# Fitting a nanobody to a SnoaL-like protein

How can a binder hold a surface that is greasy in one place, charged in another and almost bare of side chains in between? This site on a bacterial SnoaL-like domain-containing protein posed that problem. Its helices carried nonpolar residues, glutamates that are costly to pull away from water, and a stretch rich in glycine and alanine.

The target sequence: MNEHTPAAVAAAYFEALASGDVPTAMAQLSPQVVWHQPGANRFSGEHAGVEGVGALLGGMMEASNGSFQLAVTGPAMVNGELVAVPVRFSGTNADASMDMAGVDLLTVRDGKIAAVHLFSADGAAEDAFWGRV

The starting nanobody: QVQLVESGGGLVQAGGSLRLSCAASGFPIFFYDMAWFRRAPGKEREFVAAINGITDSTFYTDSVKGRFTISRDHAKNTVSLQMNSLRPEDTAVYYCAAKLISRDISEPYKYWGQGTRVTVSA

Predicted structure:
């Protein structure tokens, strides 16, 4: 497999996440990455650069008391530079829990993830979980 | 749950060295600013050293610059403090601390270990 194809980059990213290898997963991101969180909650909107994405992911982990999990549930689907990955994500906090299907849409350019757009099957439940704005 | 556990303290003669270790569980340290603080008998807790989880940028209080080195090991999820050229005034309980990576460096540290005692004899 060519290590720089969109499919290969997405695979490297999710395989590293599944094994808990956060530095390797984050290394797949472009320094200019823009990460787009859906909805109307405390994490919603754009998060720029590796440090911005790190703050986002660390913030979500802290808000869920370390319980946030994401698993790939089906094959990656490639269209040009775009890779759509079906996922399931879940978390628990003091007040609530969530567990839903979603899609991670990765834009891969020059062998790096340039953008991520997340899609959640139940946006209202996710907004309530993270805290509506 | 997040836990920070320090080790490596002990008694050492002035001029000697010790290496402190802080094992983190619950969260990857990659997402955290990690730091060492110390409290000497009868004194307030003071900052010693910090390391940014993503950039590896380090910061030291003036009295330890050139003698102490903070480092991290992502595979072991640990942060270490190598202390060289120790002086009696370095005698203190040393605490590991963590806070989420933030652009606001003034945010207080949220997670704290129980401390490890370092005694430097003349």
């Amino acid at each position: 497999m060519n290590e720089h194809t969109p499919a290969a980059v997405a695979a490297a990213y999710f395989e590293a996440l599944a094994s808990g290898d956060v530095p390797t997963a984050m290394a797949q991101l472009s320094p200019q990455v823009v990460w787009h969180q859906p909805g109307a909650n405390r994490f919603s909107g754009e998060h720029a650069g590796v440090e911005g994405v790190g703050a986002l992911l660390g913030g979500m982990m802290e808000a869920s008391n370390g319980s946030f999990q994401l698993a790939v549930t089906g094959p990656a689907m490639v269209n040009g530079e775009l890779v759509a990955v079906p996922v399931r994500f879940s978390g628990t906090n003091a007040d609530a829990s969530m567990d839903m299907a979603g899609v991670d849409l990765l834009t891969v350019r020059d062998g790096k993830i340039a953008a991520v757009h997340l899609f959640s099957a139940d946006g209202a439940a996710e907004d309530a979980f993270w805290g509506r704005v | 749950q997040v836990q920070l556990v320090e080790s490596g303290g002990g008694l050492v003669q002035a001029g000697g060295s010790l290496r402190l270790s802080c094992a983190a569980s619950g969260f990857p340290i990659f997402f955290y600013d990690m730091a060492w603080f110390r409290r000497a008998p009868g004194k307030e807790r003071e900052f010693v050293a910090a390391i940014n989880g993503i950039t590896d940028s380090t910061f030291y209080t003036d009295s330890v610059k050139g003698r102490f080195t903070i480092s991290r090991d992502h595979a072991k999820n640990t942060v270490s403090l190598q202390m060289n050229s120790l002086r009696p005034e370095d005698t203190a309980v040393y605490y590991c601390a963590a806070k989420l990576i933030s652009r606001d460096i003034s945010e207080p540290y949220k997670y704290w270990g129980q401390g490890t005692r370092v005694t430097v004899s003349a």

All structures and changes in binding described here were computed, not measured. A script chose the substitutions, and each variant was built on the running best and compared with it. Numbering is sequential along each chain rather than by an antibody scheme, and CDR1, CDR2 and CDR3 are the nanobody's binding loops.

## 1. Phenylalanine 27 to asparagine, tyrosine 111 to lysine

The starting design had no reliable placement on the target, so the contacts of its Phe27 (CDR1) and Tyr111 (CDR3) were unknown. With both replaced, predicted engagement of the target persisted about unchanged, and the start remained the running best. Asn27 only grazed the target's Met61, Glu62 and Gly66, while Lys111 found no lasting partner.

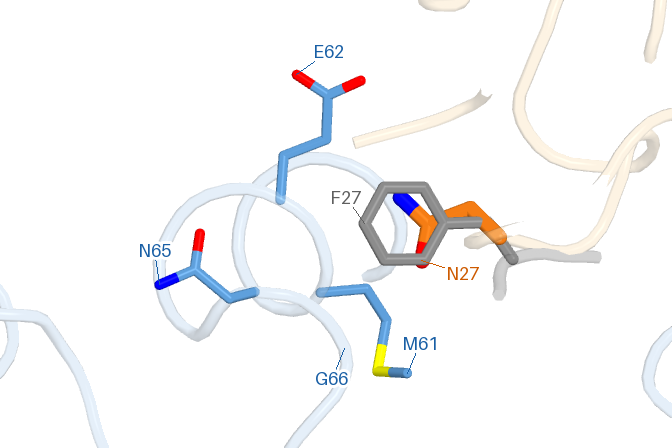
Phenylalanine 27 to asparagine, with the old side chain in gray, the new in orange, and target Met61, Glu62, Asn65 and Gly66 in blue. Each close-up shows one of several predicted models, with close polar atoms joined by dashes; the text counts only contacts that most of the models share.

## 2. Leucine 100 to methionine, isoleucine 101 to lysine

These CDR3 neighbors likewise had no assignable contacts. On this prediction, replacing both would make binding weaker, so neither substitution was kept. The variant could not be placed reliably either, which left the loss unexplained.

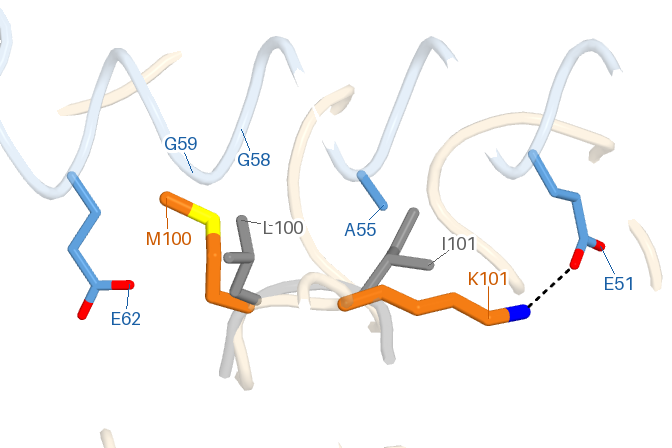
Leucine 100 to methionine and isoleucine 101 to lysine, with target Glu51, Ala55, Gly58, Gly59 and Glu62.

## 3. Glycine 26 to asparagine, proline 28 to isoleucine

Next came a flexible glycine and a rigid proline in CDR1, again without known partners. Relative to the running best, the two substitutions seemed to favor complex formation in the model, and both were carried forward.

The nanobody now took up a definite position, with Ile28 against the target's Val22 and Met61, and Asn26 brushing its Asn65 and Gly66. Burial of nonpolar surface or a changed loop shape may have helped, but neither substitution could be credited alone.

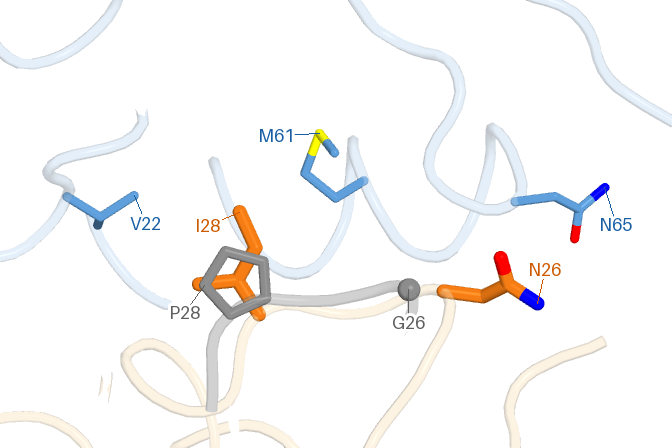
Proline 28 to isoleucine and glycine 26 to asparagine, with target Val22, Met61 and Asn65.

## 4. Asparagine 52 to arginine

Asn52, in CDR2, only just reached the target's Glu51. With arginine there, the computed verdict was improved binding, and this became the running best. Arg52 formed a salt bridge with Glu51, probably because it supplied both the length and the positive charge that asparagine lacked.

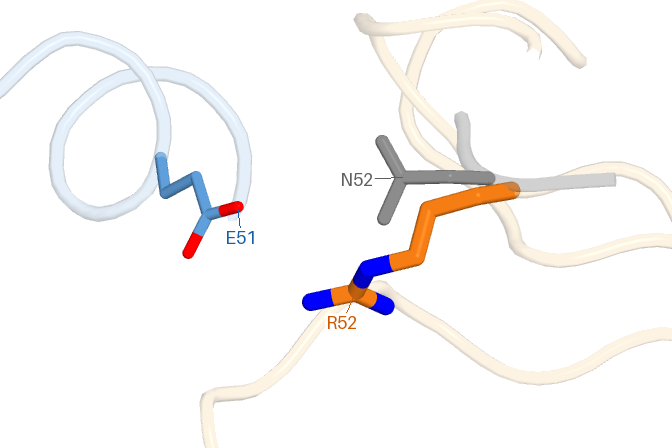
Asparagine 52 to arginine, with target Glu51.

## 5. Asparagine 26 to phenylalanine

In the running best, Asn26 rested against Asn65 in a target loop. The phenylalanine form was predicted to grip the target more tightly and was adopted. Yet the ring only skimmed the target's Asn65 and Gly66, so the contacts did not explain the gain.

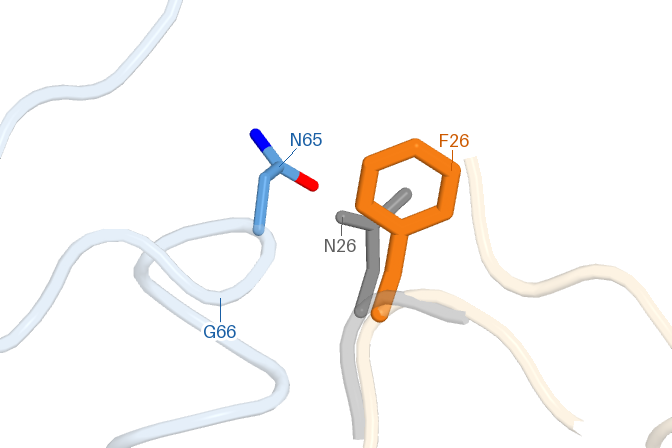
Asparagine 26 to phenylalanine, with target Asn65 and Gly66.

## 6. Phenylalanine 26 to glycine, phenylalanine 30 to arginine, leucine 100 to arginine

Phe26 lightly touched the target's Asn65 and Gly66, Phe30 covered its Val22, Pro23 and Met26, and Leu100 lay on its Ala55 and Gly58. What these substitutions did, basically, was reduce predicted binding sharply, and they were dropped. No dependable binding position remained. Putting charges against nonpolar surfaces was a plausible cause, though the individual effects could not be separated.

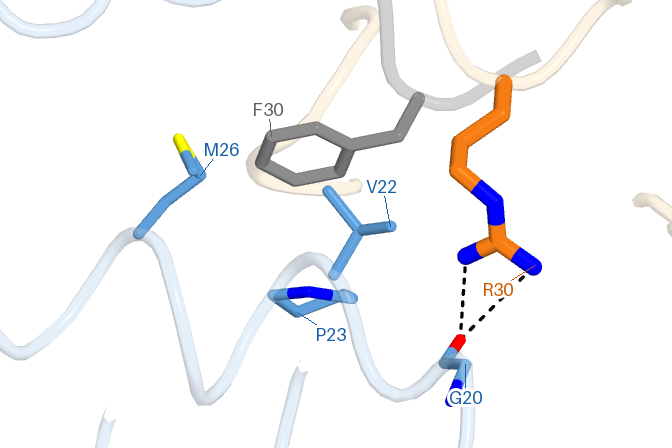
Phenylalanine 30 to arginine, with target Gly20, Val22, Pro23 and Met26.

## 7. Isoleucine 101 to asparagine

Ile101 sat against the target's Glu51 and Ala55. Modelled engagement by the asparagine variant waned, so isoleucine stayed.

Asn101 scarcely reached Ala55, suggesting that a small polar group covered this surface poorly. The binder's Phe31 also lost its packing on target Met26, and its Lys110 lost a salt bridge to target Glu62. New contacts from binder Ile54 and Thr55 to target Gly54 and Glu51, respectively, evidently did not compensate.

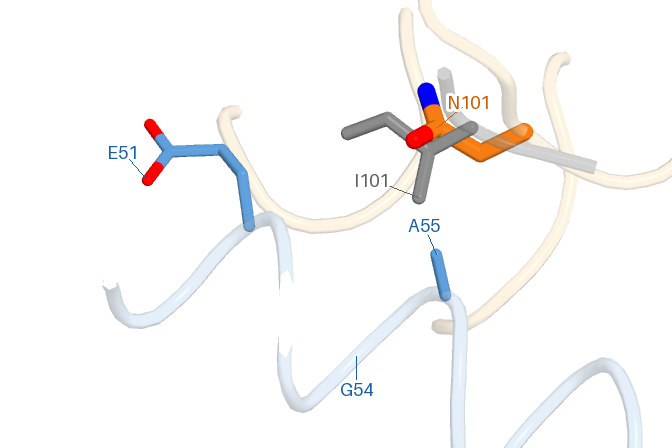
Isoleucine 101 to asparagine, with target Glu51, Gly54 and Ala55.

## 8. Isoleucine 101 to leucine

The same isoleucine, lying on target Glu51 and Ala55, was exchanged for its isomer. On this prediction, leucine would make binding weaker, and it was set aside. Leu101 kept the contact with Glu51 but not Ala55, and the bridge from binder Lys110 to target Glu62 again disappeared. Where the side chain branched apparently mattered, beyond its greasiness.

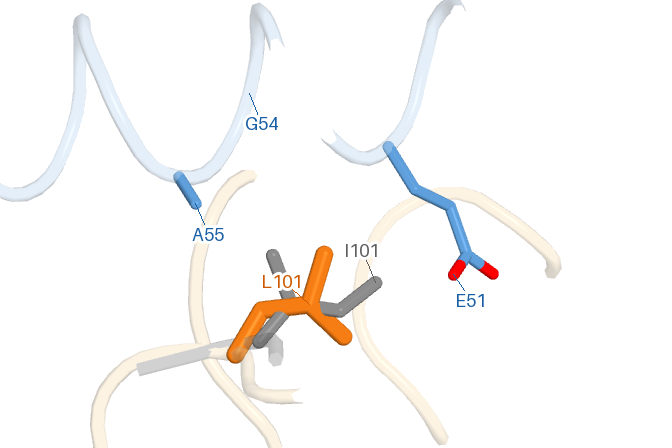
Isoleucine 101 to leucine, with target Glu51, Gly54 and Ala55.

## 9. Arginine 52 to histidine, isoleucine 101 to leucine, tyrosine 111 to phenylalanine

Arg52 paired with the target's Glu51, Ile101 touched its Glu51 and Ala55, and Tyr111 both leaned on and hydrogen-bonded to its Glu62. Relative to the running best, the combination seemed to strongly disfavor the modelled complex and was discarded.

The variant had no trustworthy placement. Histidine, shorter and mostly neutral, may have forfeited the salt bridge, compounding the cost already seen for leucine.

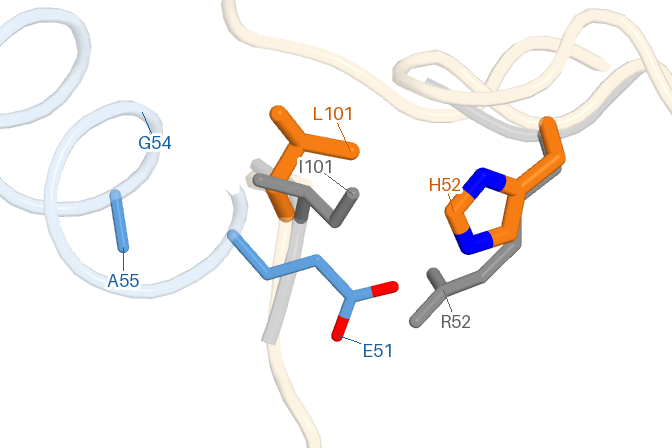
Isoleucine 101 to leucine and arginine 52 to histidine, laid onto the earlier design's pose, with target Glu51, Gly54 and Ala55.

## 10. Tyrosine 111 to phenylalanine

This substitution removed only the hydroxyl from Tyr111, which packed against and hydrogen-bonded to target Glu62. The computed verdict was roughly steady binding, and the running best kept its tyrosine. Phe111 preserved the packing without the hydrogen bond, which suggested that the bond contributed little.

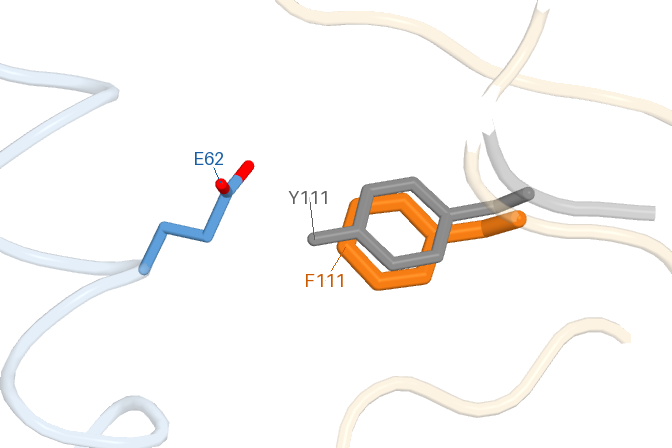
Tyrosine 111 to phenylalanine, with target Glu62.

## 11. Isoleucine 101 to arginine

Here a positive charge replaced the isoleucine beside target Glu51 and Ala55. The arginine form was predicted to grip far less tightly and was not retained.

Arg101 packed against Glu51 and made a salt bridge with it, but the binder's Arg52 lost its own. The arginines probably competed for the same carboxylate, so one bridge merely replaced another while the packing on Ala55 was given up.

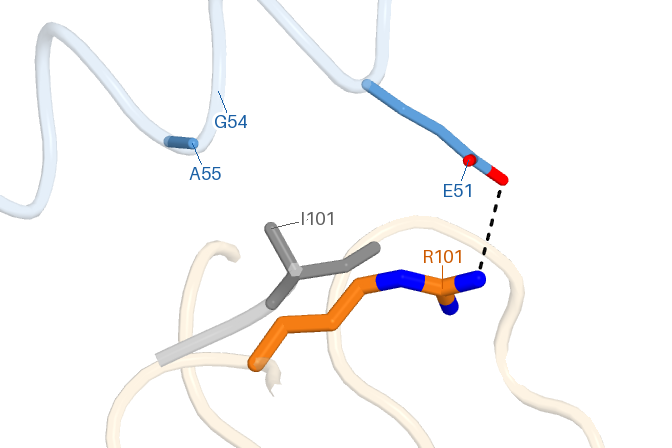
Isoleucine 101 to arginine, with target Glu51, Gly54 and Ala55.

## 12. Leucine 100 to valine

Leu100 lay over the target's Ala55 and Gly58. In essence, valine cut predicted binding steeply, so leucine remained.

Val100 made only glancing contact with target Ala55, Gly58, Gly59 and Glu62, and the binder's Tyr32 lost its hydrogen bond to Glu62. Alanine and glycine project very little from a helix, and valine was probably too short to close the gap.

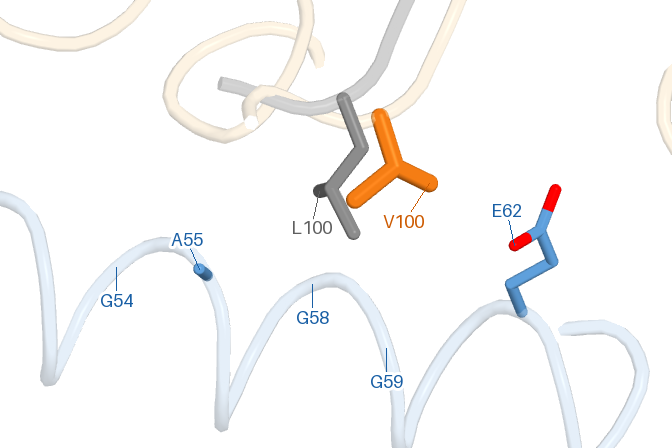
Leucine 100 to valine, with target Gly54, Ala55, Gly58, Gly59 and Glu62.

## 13. Tyrosine 111 to asparagine

Tyr111 offered target Glu62 both packing and a hydrogen bond. Predicted engagement by the asparagine variant waned, and it was passed over. Asn111 hardly met Glu62, and the binder's Lys110 lost its salt bridge there. Since phenylalanine had been tolerated, the ring looked like the useful part of tyrosine in this complex.

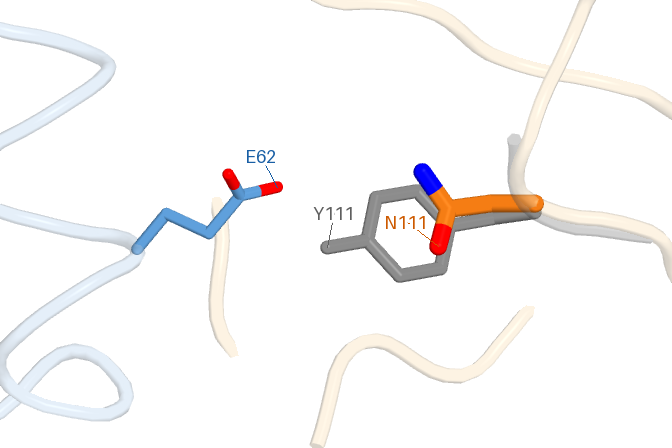
Tyrosine 111 to asparagine, with target Glu62.

## 14. Leucine 100 to aspartate

Aspartate brought a similar branched outline, but a negative charge, to leucine's seat on target Ala55 and Gly58. On this prediction, it would make binding much weaker, and the running best stood. The model no longer settled on a clear complex. A carboxylate would probably be costly to bury here, especially near the target's Glu51 and Glu62.

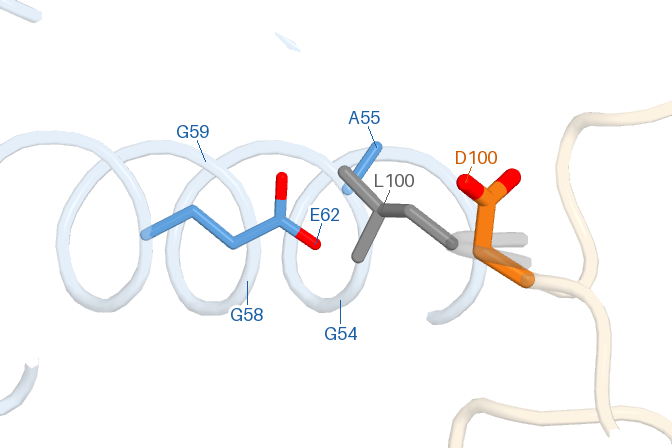
Leucine 100 to aspartate, with target Gly54, Ala55, Gly58, Gly59 and Glu62.

## 15. Phenylalanine 26 to asparagine, glycine 53 to alanine, tyrosine 111 to phenylalanine

Phe26 grazed the target's Asn65 and Gly66, Gly53 in CDR2 had no regular partner, and Tyr111 held the target's Glu62. Relative to the running best, these substitutions seemed to favor the computed complex, and all three were carried forward.

Asn26 packed against Asn65 and Phe111 against Glu62, while Ala53 made no consistent contact. The binder's Ile101 gained packing on target Gly54, and its Ile54 lost packing on target Glu51. The cause of the gain was unclear: asparagine 26 had earlier ranked below phenylalanine, Phe111 alone had been neutral, and Ala53 was not tested separately.

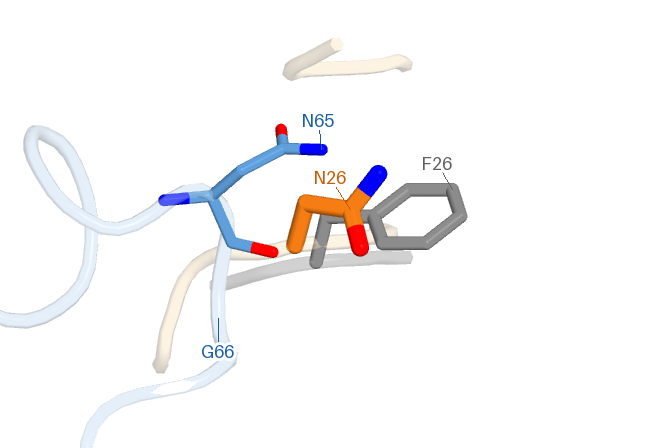
Phenylalanine 26 to asparagine, with target Asn65 and Gly66.

## 16. Leucine 100 to glutamate

Leu100 still rested on target Ala55 and Gly58. With glutamate, the predicted verdict was greatly worsened binding, and the substitution was rejected. As with aspartate, no reliable placement emerged, suggesting that extra length could not make an acid suit this nonpolar spot.

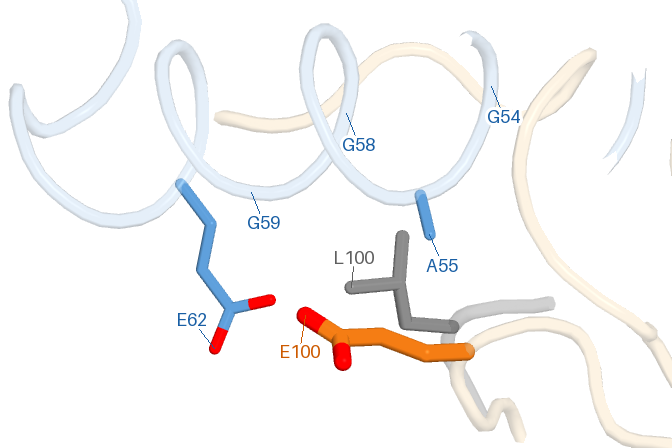
Leucine 100 to glutamate, laid onto the earlier design's pose, with target Gly54, Ala55, Gly58, Gly59 and Glu62.

## 17. Asparagine 26 to glycine, aspartate 104 to serine

Asn26 leaned on target Asn65, whereas Asp104 in CDR3 had no stable contact with the target. What the pair did, basically, was reduce expected binding, and neither was kept.

Gly26 made a main-chain hydrogen bond with the backbone of target Gly66, and Ser104 remained without a partner. Lost side-chain packing or a floppier CDR1 may have outweighed the new bond, though an indirect effect of Ser104 was also possible.

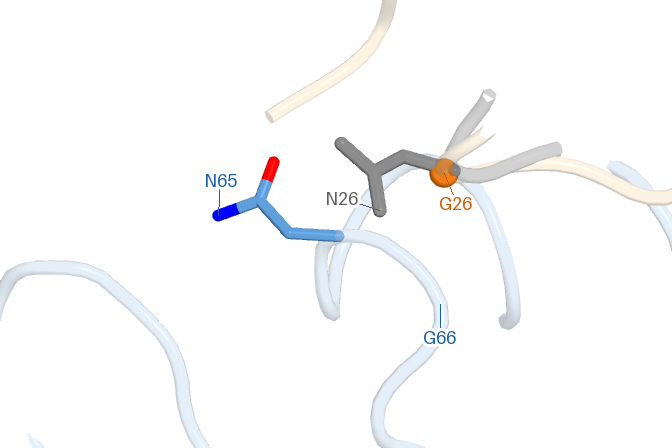
Asparagine 26 to glycine, with target Asn65 and Gly66.

## 18. Asparagine 26 to glycine, isoleucine 28 to leucine, phenylalanine 30 to leucine

Along CDR1, Asn26 met the target's Asn65, Ile28 its Val22 and Met61, and Phe30 its Val22, Pro23 and Met26. Modelled engagement by this variant waned drastically, leaving the running best in place.

Gly26 merely brushed target Glu62 and Gly66, and Leu28 only just reached Val22. Leu30 held Val22 and Pro23 but missed Met26. Poorer coverage of the nonpolar patch was a likely contributor, although no single substitution could be blamed.

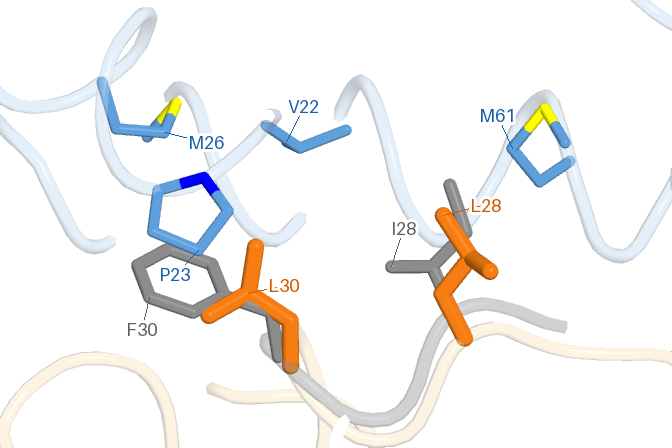
Phenylalanine 30 to leucine and isoleucine 28 to leucine, with target Val22, Pro23, Met26 and Met61.

## What this target wants from a binder

Variant 15 was the best overall, with far better predicted binding than the start and an interface modelled with moderate confidence. It differed from the start by glycine 26 to asparagine, proline 28 to isoleucine, asparagine 52 to arginine, glycine 53 to alanine and tyrosine 111 to phenylalanine.

Its sequence: QVQLVESGGGLVQAGGSLRLSCAASNFIIFFYDMAWFRRAPGKEREFVAAIRAITDSTFYTDSVKGRFTISRDHAKNTVSLQMNSLRPEDTAVYYCAAKLISRDISEPYKFWGQGTRVTVSA

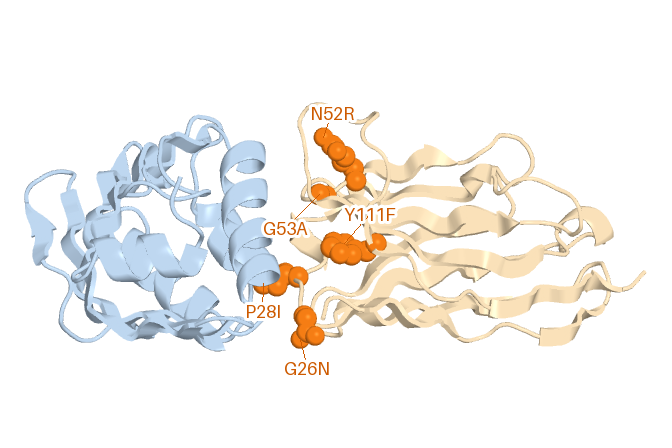
The whole final complex, with the target in pale blue, the binder in pale orange and the side chains that differ from the start as orange spheres.

The predictions favored bulky nonpolar side chains in CDR1. Ile28 and Phe30 covered the target's Val22, Pro23, Met26 and Met61, and Phe31 extended that coverage to its Gly54, Leu57 and Gly58. Around them, binder Ile54 met target Val50, framework His74 met target Pro23, and binder Gln1 and Asn26 met target Asn65.

In CDR3, the predictions favored particular aliphatic shapes against the target's small helical residues: leucine at 100 and isoleucine at 101. Even close relatives, valine and leucine respectively, ranked lower. Each of the site's glutamates had a positive partner, with binder Arg52 at Glu51 and Lys110 at Glu62. Glu62 also took a hydrogen bond from binder Tyr32 and packed against an aromatic ring at 111, whose hydroxyl appeared optional.

The predictions argued against acids or a shorter side chain at binder position 100, polar or charged residues at 101, and a small polar residue at 111. They also disfavored glycine at 26 and replacing Phe30, though those were seen only alongside other substitutions. A new salt bridge was favored where it added to the interface, but not where it displaced an existing bridge and cost nonpolar packing.